Client: How does a nanobody grip a surface where arginines, aromatic rings and small polar groups lie side by side on β-strands, along with a tail that is both acidic and greasy? My target is bacterial single-stranded DNA-binding protein.

Target sequence: MFHTVIVAGNIGRDPEMRYTPSGVPVTSFSVATSRQYSNAQGQPVKETIWFRITCWSKLAEFANTYLKKGTKIIVEGRLVPDPNTGGPRVFQRSDGTSGASFEINAATIRSIGSRSENTESGSTDFDTSDANEDDIPF

Starting nanobody: QLQLVESGGGLVQAGGSMRLSCAASGSIDLYVSGWHRQAPGKQRELVAAISGGRTKYDDSVKGRFTISRDNTKNTVYLQMNSLKVEDTAVYYCARKSLIFPDYYYWGQGTQVTVSS

The two are predicted to dock like this:
Amino acid sequence: MFHTVIVAGNIGRDPEMRYTPSGVPVTSFSVATSRQYSNAQGQPVKETIWFRITCWSKLAEFANTYLKKGTKIIVEGRLVPDPNTGGPRVFQRSDGTSGASFEINAATIRSIGSRSENTESGSTDFDTSDANEDDIPF
Amino acid sequence: QLQLVESGGGLVQAGGSMRLSCAASGSIDLYVSGWHRQAPGKQRELVAAISGGRTKYDDSVKGRFTISRDNTKNTVYLQMNSLKVEDTAVYYCARKSLIFPDYYYWGQGTQVTVSS
């Protein structure tokens, strides 16, 4: 049995790498993909889908090093299920409101169009001085 | 869906002790565990948190409360000693995702009432 999800889009914010308690690197970020169509009145409508991407191990290090806000990528991976339901995971925010996200565990990531600086914010070297990973800001 | 079940709340006299427990129904491997509380008319506030053997406490409970974790049971405890009337609140067990730090999973809460 098999499924795969492929998304082409732009990274919304710089990827953030963390380490699990056992020392495994994990990098997370969001990707936006959009389509545009005309409504019944002929007006353009833009539809945007946000995906939350998780990368592990070597792929996590790649994403943290080479990807940044605005980078256009293709992600291939698997949906992240709730192990009890087989559906998407439901979470709560710090204020107690509920949310859900389209989550992908990435298998491959490729950047598109050799330029990663598509904004005036310029490229950022990934300085991973995350000295506060032990701080618990709950 | 990760579900959190609190137990151990109730009524206690000031100066007394109480232990709260929070059992997780699923894997908690990638979470920071903690306790929050919400008194009537106030916002929910962090009480204690535990991750990777490290703990953090709100100043108002330092020296009186102890958070601990039993990894084999996926259970987190809050030992509350020297209780004060000001500790009266609904206590919520929480998990914060390490992967997406804005993700929380909350228990339904357990009432702790400290009488003078």

Consultant: It has to satisfy charges and cover nonpolar patches together. Every structure and outcome here is a computed view of the interface, with no laboratory measurement behind it. Numbering runs sequentially along each chain, without an antibody scheme. Each mutant is compared with the parent sequence, the best design up to that point.

Client: What does Tyr104His do in the binder's CDR3?

Consultant: The starting nanobody has no reliable placement on the target, so the tyrosine's partners are unknown. The mutant scores below the parent sequence and is dropped. It is also unplaced, leaving the loss unexplained.

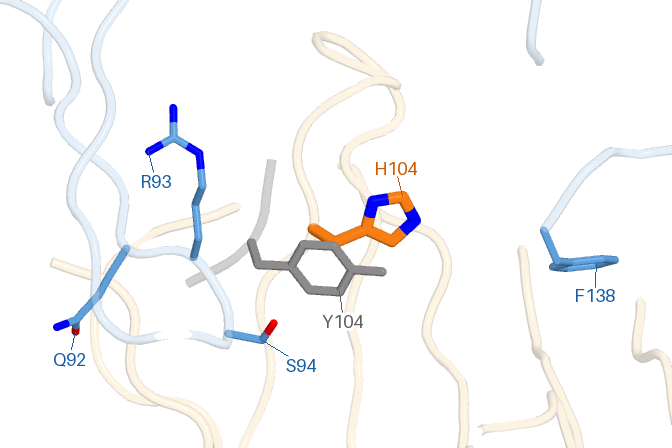
Tyr104His with target Gln92, Arg93 and Ser94; in close-ups, the old side chain is gray, the new one orange and target residues blue. Here and below, any dashes link polar atoms that lie close in one sampled model; a bond that most other predictions lack is treated as absent in the text.

Client: And Pro101Gln together with Tyr104Leu?

Consultant: Neither CDR3 residue has known contacts. The pair is predicted to be neutral and is not kept. Placement stays uncertain, and the swaps could be individually harmless or cancel out.

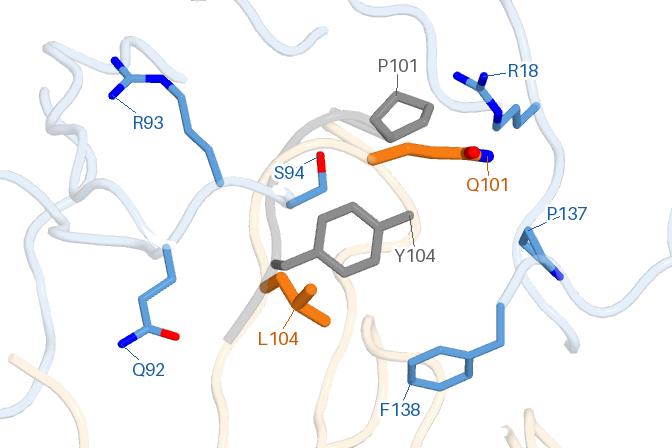
Pro101Gln and Tyr104Leu with target Arg18, Gln92, Arg93 and Pro137.

Client: What about Ile99Pro in the same loop?

Consultant: The isoleucine's partners cannot be assigned. This mutant is inferior by the score, so Ile99 stays. Proline removes a backbone NH and restricts the loop, which might matter, but no dependable structure shows it.

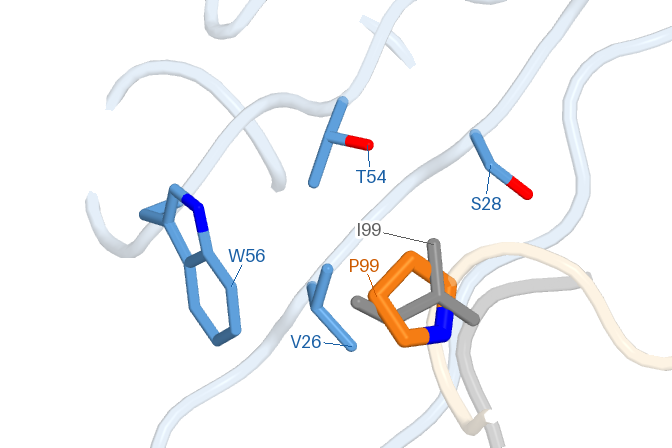
Ile99Pro with target Val26, Ser28, Thr54 and Trp56.

Client: How does Val32Ile fare in CDR1?

Consultant: The valine has no established contacts. The mutant scores about level with the parent sequence, which stands. One extra carbon leaves the binding geometry unresolved.

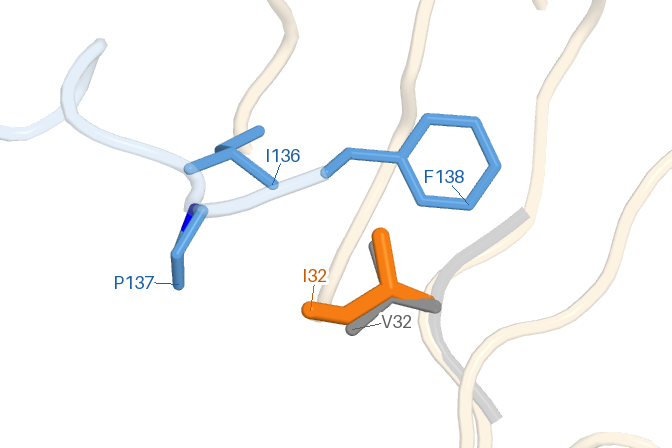
Val32Ile with target Ile136, Pro137 and Phe138.

Client: And Tyr105Met, at the end of CDR3?

Consultant: What this tyrosine touches is likewise uncertain. Predicted binding is essentially unchanged, and the swap is left behind. Trading the ring for a flexible thioether brings no clearer placement.

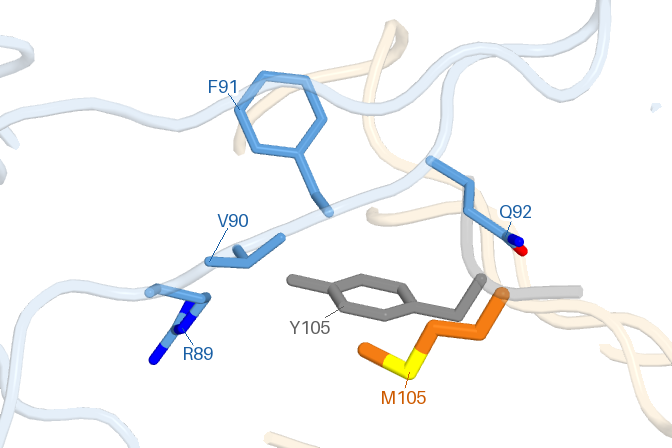
Tyr105Met with target Arg89, Val90, Phe91 and Gln92.

Client: What happens with Phe100Asp?

Consultant: This CDR3 ring has no trustworthy contacts in the parent sequence. The swap is predicted to be deleterious and is discarded. Replacing nonpolar surface with a charge that is costly to bury may hurt, though the mutant's position is too uncertain to tell.

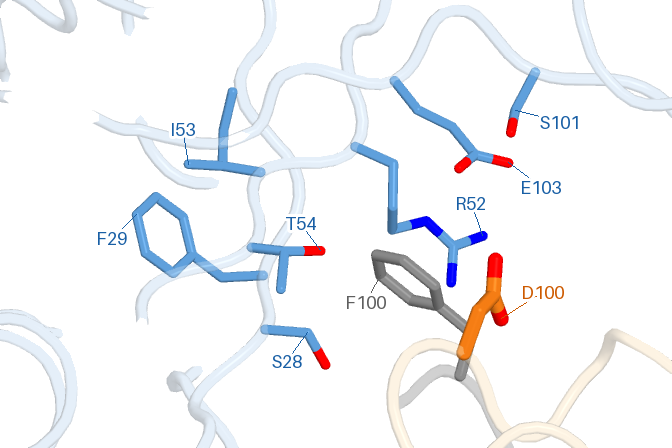
Phe100Asp with target Ser28, Arg52 and Glu103.

Client: What about Lys96Ser, near the start of CDR3?

Consultant: The lysine's partners are unknown too. The mutant is superior by the score and becomes the parent sequence. The nanobody now has a credible placement, yet Ser96 makes no consistent target contact. The effect may be indirect, with lysine perhaps fitting poorly at the loop's base.

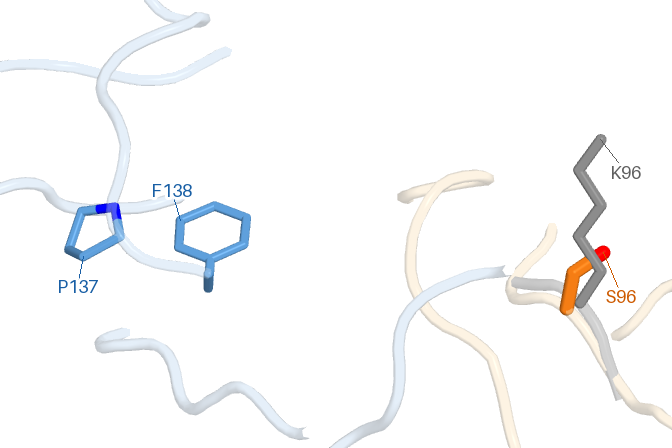
Lys96Ser with target Pro137 and Phe138.

Client: And Phe100Trp on that background?

Consultant: Binder Phe100 rests against target Ser28 and Arg52, both on strands. The mutant is predicted to bind more weakly, so phenylalanine stays. With tryptophan, the placement becomes unreliable. Since aspartate also loses, this spot may prefer a nonpolar ring of modest size.

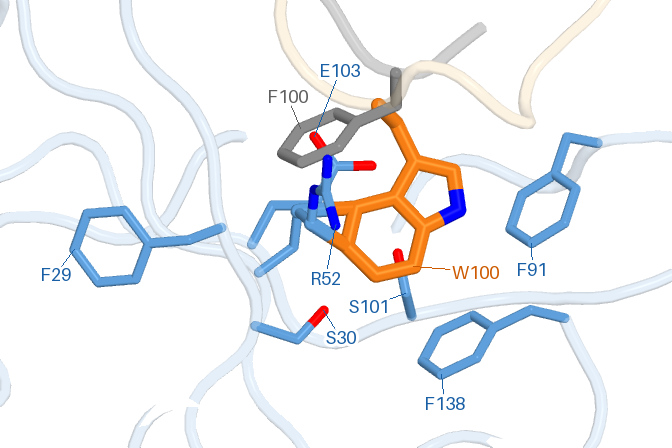
Phe100Trp with target Phe29, Arg52, Phe91 and Glu103.

Client: What does Tyr103Ser do?

Consultant: This CDR3 tyrosine lies against target Arg52, Arg89 and Phe91 and hydrogen-bonds to target Ser101. The mutant scores far below the parent sequence and is dropped. No convincing arrangement remains. Serine keeps a hydroxyl, but probably lacks the reach and the flat face that suit arginine and phenylalanine neighbours.

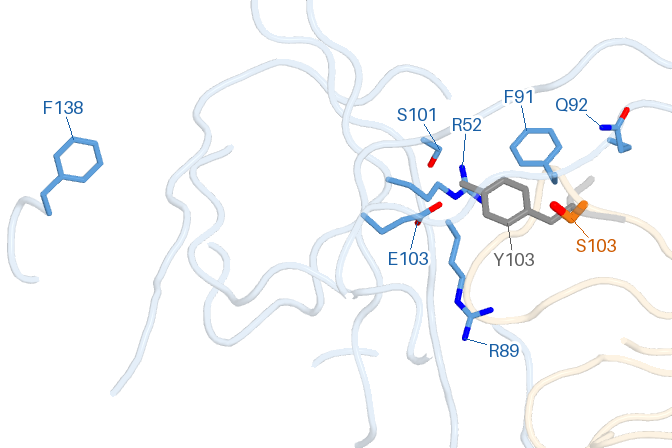
Tyr103Ser with target Arg52, Arg89, Phe91 and Ser101.

Client: And next door, Asp102Tyr?

Consultant: Binder Asp102 forms a salt bridge with target Arg52. The swap is predicted to be strongly deleterious, and aspartate is retained. The mutant has no settled placement, suggesting that the charge pair helps anchor CDR3 at an arginine that two binder rings also touch.

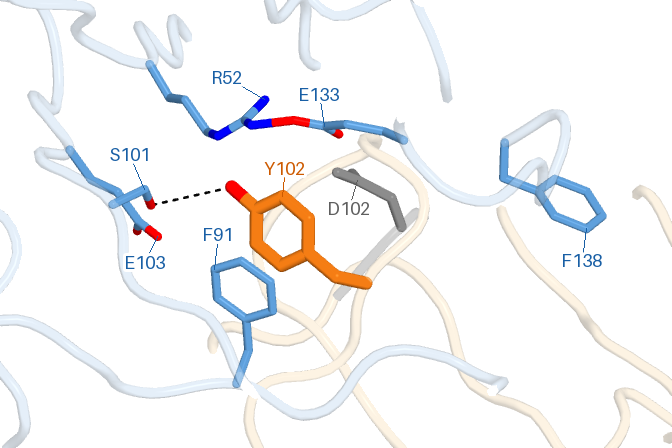
Asp102Tyr with target Arg52, Phe91 and Glu103.

Client: How about Gly53Arg in CDR2 with Leu98Ile in CDR3?

Consultant: The glycine has no regular partner, while the leucine only grazes target Arg18, Tyr19, Thr20 and Pro21. This mutant is predicted to bind more tightly, and both swaps carry forward. Binder Ile98 settles against target Arg18 and Pro21, whereas Arg53 finds no lasting contact. Binder Val32, Leu46 and Ala49 also gain packing against the target's terminal Phe138. Isoleucine's branching may fit better, but neither swap can be credited alone.

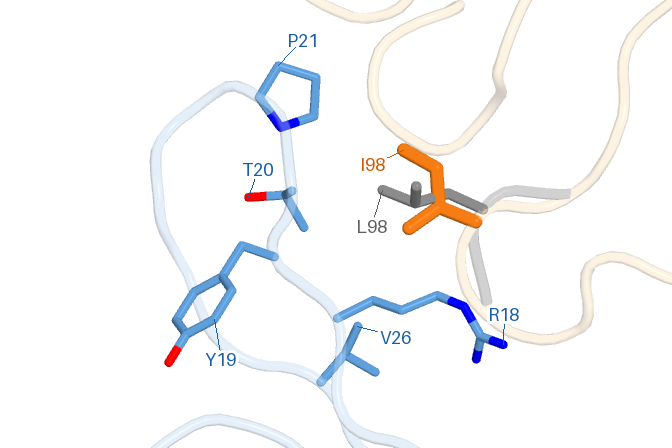
Leu98Ile with target Arg18, Tyr19, Thr20 and Pro21.

Client: What about Tyr104Glu?

Consultant: Binder Tyr104 now pairs its backbone with that of target Gln92 and leans on target Arg93 and Ser94. The mutant is inferior by the score and is set aside. Glutamate keeps the backbone pairing and Ser94 packing, and adds a hydrogen bond to the Ser94 backbone, but loses Arg93. Binder Trp106 also releases target Gln92, and binder Pro101 leaves target Pro137. A negative charge apparently cannot replace broad packing, even near an arginine.

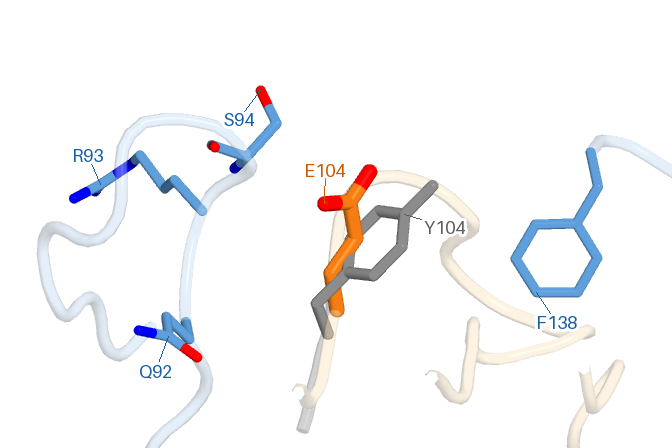
Tyr104Glu with target Gln92, Arg93 and Ser94.

Client: And Ser96Arg?

Consultant: In the current parent sequence, the serine just brushes target Phe138. The swap is predicted to be beneficial and is adopted. Arg96 hydrogen-bonds to the Phe138 backbone, and binder Phe100 gains contact with target Glu103. Lysine is also positive, yet loses to serine, so charge alone is an unlikely explanation. Arginine's reach and hydrogen-bonding geometry may matter, as may the changed background.

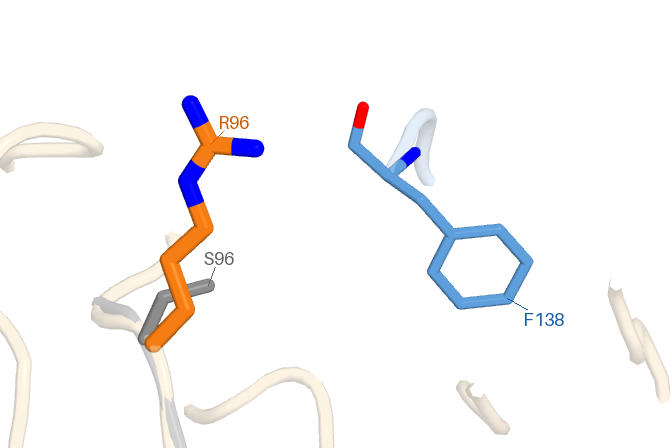
Ser96Arg with target Phe138.

Client: What does Tyr103Arg do?

Consultant: The tyrosine still touches target Arg52, Arg89 and Phe91 and bonds to Ser101. The mutant is predicted to bind far more weakly, so it is discarded. Arginine keeps the Phe91 and Ser101 contacts and makes a salt bridge with target Glu103, but sits close to the positive Arg52. Binder Phe100 loses Glu103, and target Phe138 trades binder Lys56 and Arg96 for His36 and Ala94. Repulsion probably contributes, though the serine result suggests that losing the ring is costly in itself.

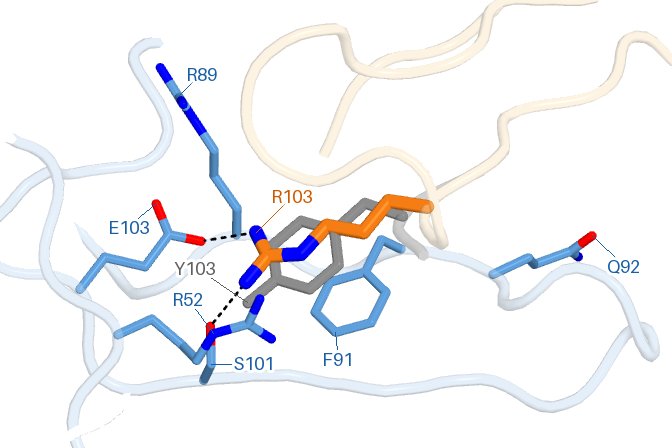
Tyr103Arg with target Arg52, Phe91, Ser101 and Glu103.

Client: And Tyr104Thr?

Consultant: The tyrosine has its backbone bond to target Gln92 and packing against Arg93 and Ser94. Threonine scores below it and is not kept. Only the backbone bond survives at this position. Binder Lys56 and Arg96 lose target Phe138 as binder His36 gains it, and target Glu103 exchanges binder Phe100 for a hydrogen bond with Tyr103. With histidine and glutamate also losing, and leucine tolerated in a double mutant, a bulky, mostly nonpolar side chain seems preferred.

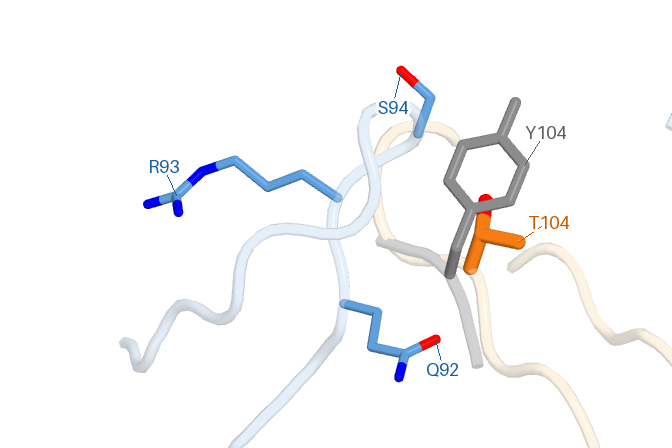
Tyr104Thr with target Gln92, Arg93 and Ser94.

Client: What about Ser51Leu in CDR2?

Consultant: The serine sits against target Ile136. This mutant scores above the parent sequence and replaces it. Leucine touches target Pro21, Ile136 and Phe138. Binder Arg54 gains a hydrogen bond to the Ile136 backbone and packing against Phe138, while binder Ile98 reaches target Thr20. Binder Arg96 loses its bond to Phe138, and binder Phe100 its contact with target Glu103. Bridging nonpolar residues from a target loop and the tail plausibly outweighs those losses.

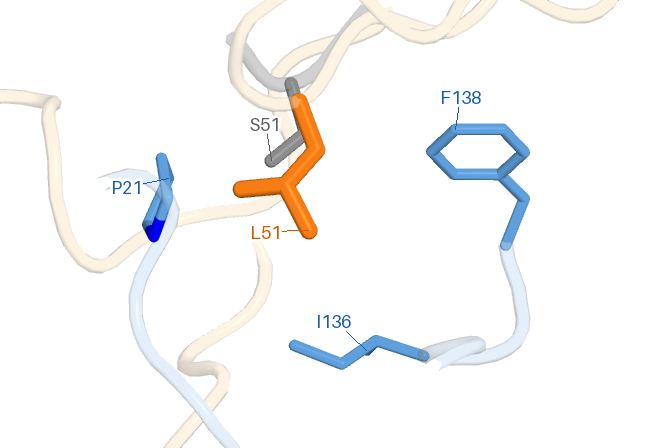
Ser51Leu with target Pro21, Ile136 and Phe138.

Client: Which design is best overall?

Consultant: That one, carrying Ser51Leu, Gly53Arg, Lys96Arg and Leu98Ile relative to the start. It is far superior to the starting nanobody by the score, though confidence in its predicted interface is only moderate.

Final sequence: QLQLVESGGGLVQAGGSMRLSCAASGSIDLYVSGWHRQAPGKQRELVAAILGRRTKYDDSVKGRFTISRDNTKNTVYLQMNSLKVEDTAVYYCARRSIIFPDYYYWGQGTQVTVSS

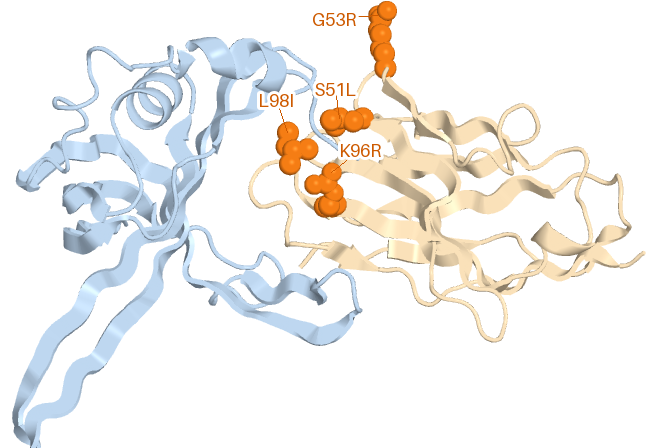
The whole final complex, with the target pale blue, the binder pale orange and side chains that differ from the start as orange spheres.

Client: So what does this target want from a binder?

Consultant: The predictions favor a CDR3 spread across the strands and centred on target Arg52. That means a carboxylate at binder position 102, phenylalanine at 100, and tyrosine at 103, which also reaches target Arg89 and Phe91. Binder Ile99 covers target Val26, Thr54 and Trp56 and bonds through its backbone to Ser28, which may explain proline's poor showing. Binder Tyr104 and Trp106 hold target Gln92 through Ser94 with backbone hydrogen bonds and broad side chains.

Around the target's tail and its Thr20 and Pro21, they favor branched nonpolar residues, namely binder Leu51 and, less certainly, Ile98. Binder Arg54 and Arg96 add hydrogen bonds to the tail's backbone, at target Ile136 and Pro137 in the final model.

They disfavor proline at binder position 99, aspartate or tryptophan at 100, trading the acid at 102 for tyrosine, serine or arginine at 103, and smaller polar or acidic side chains at 104.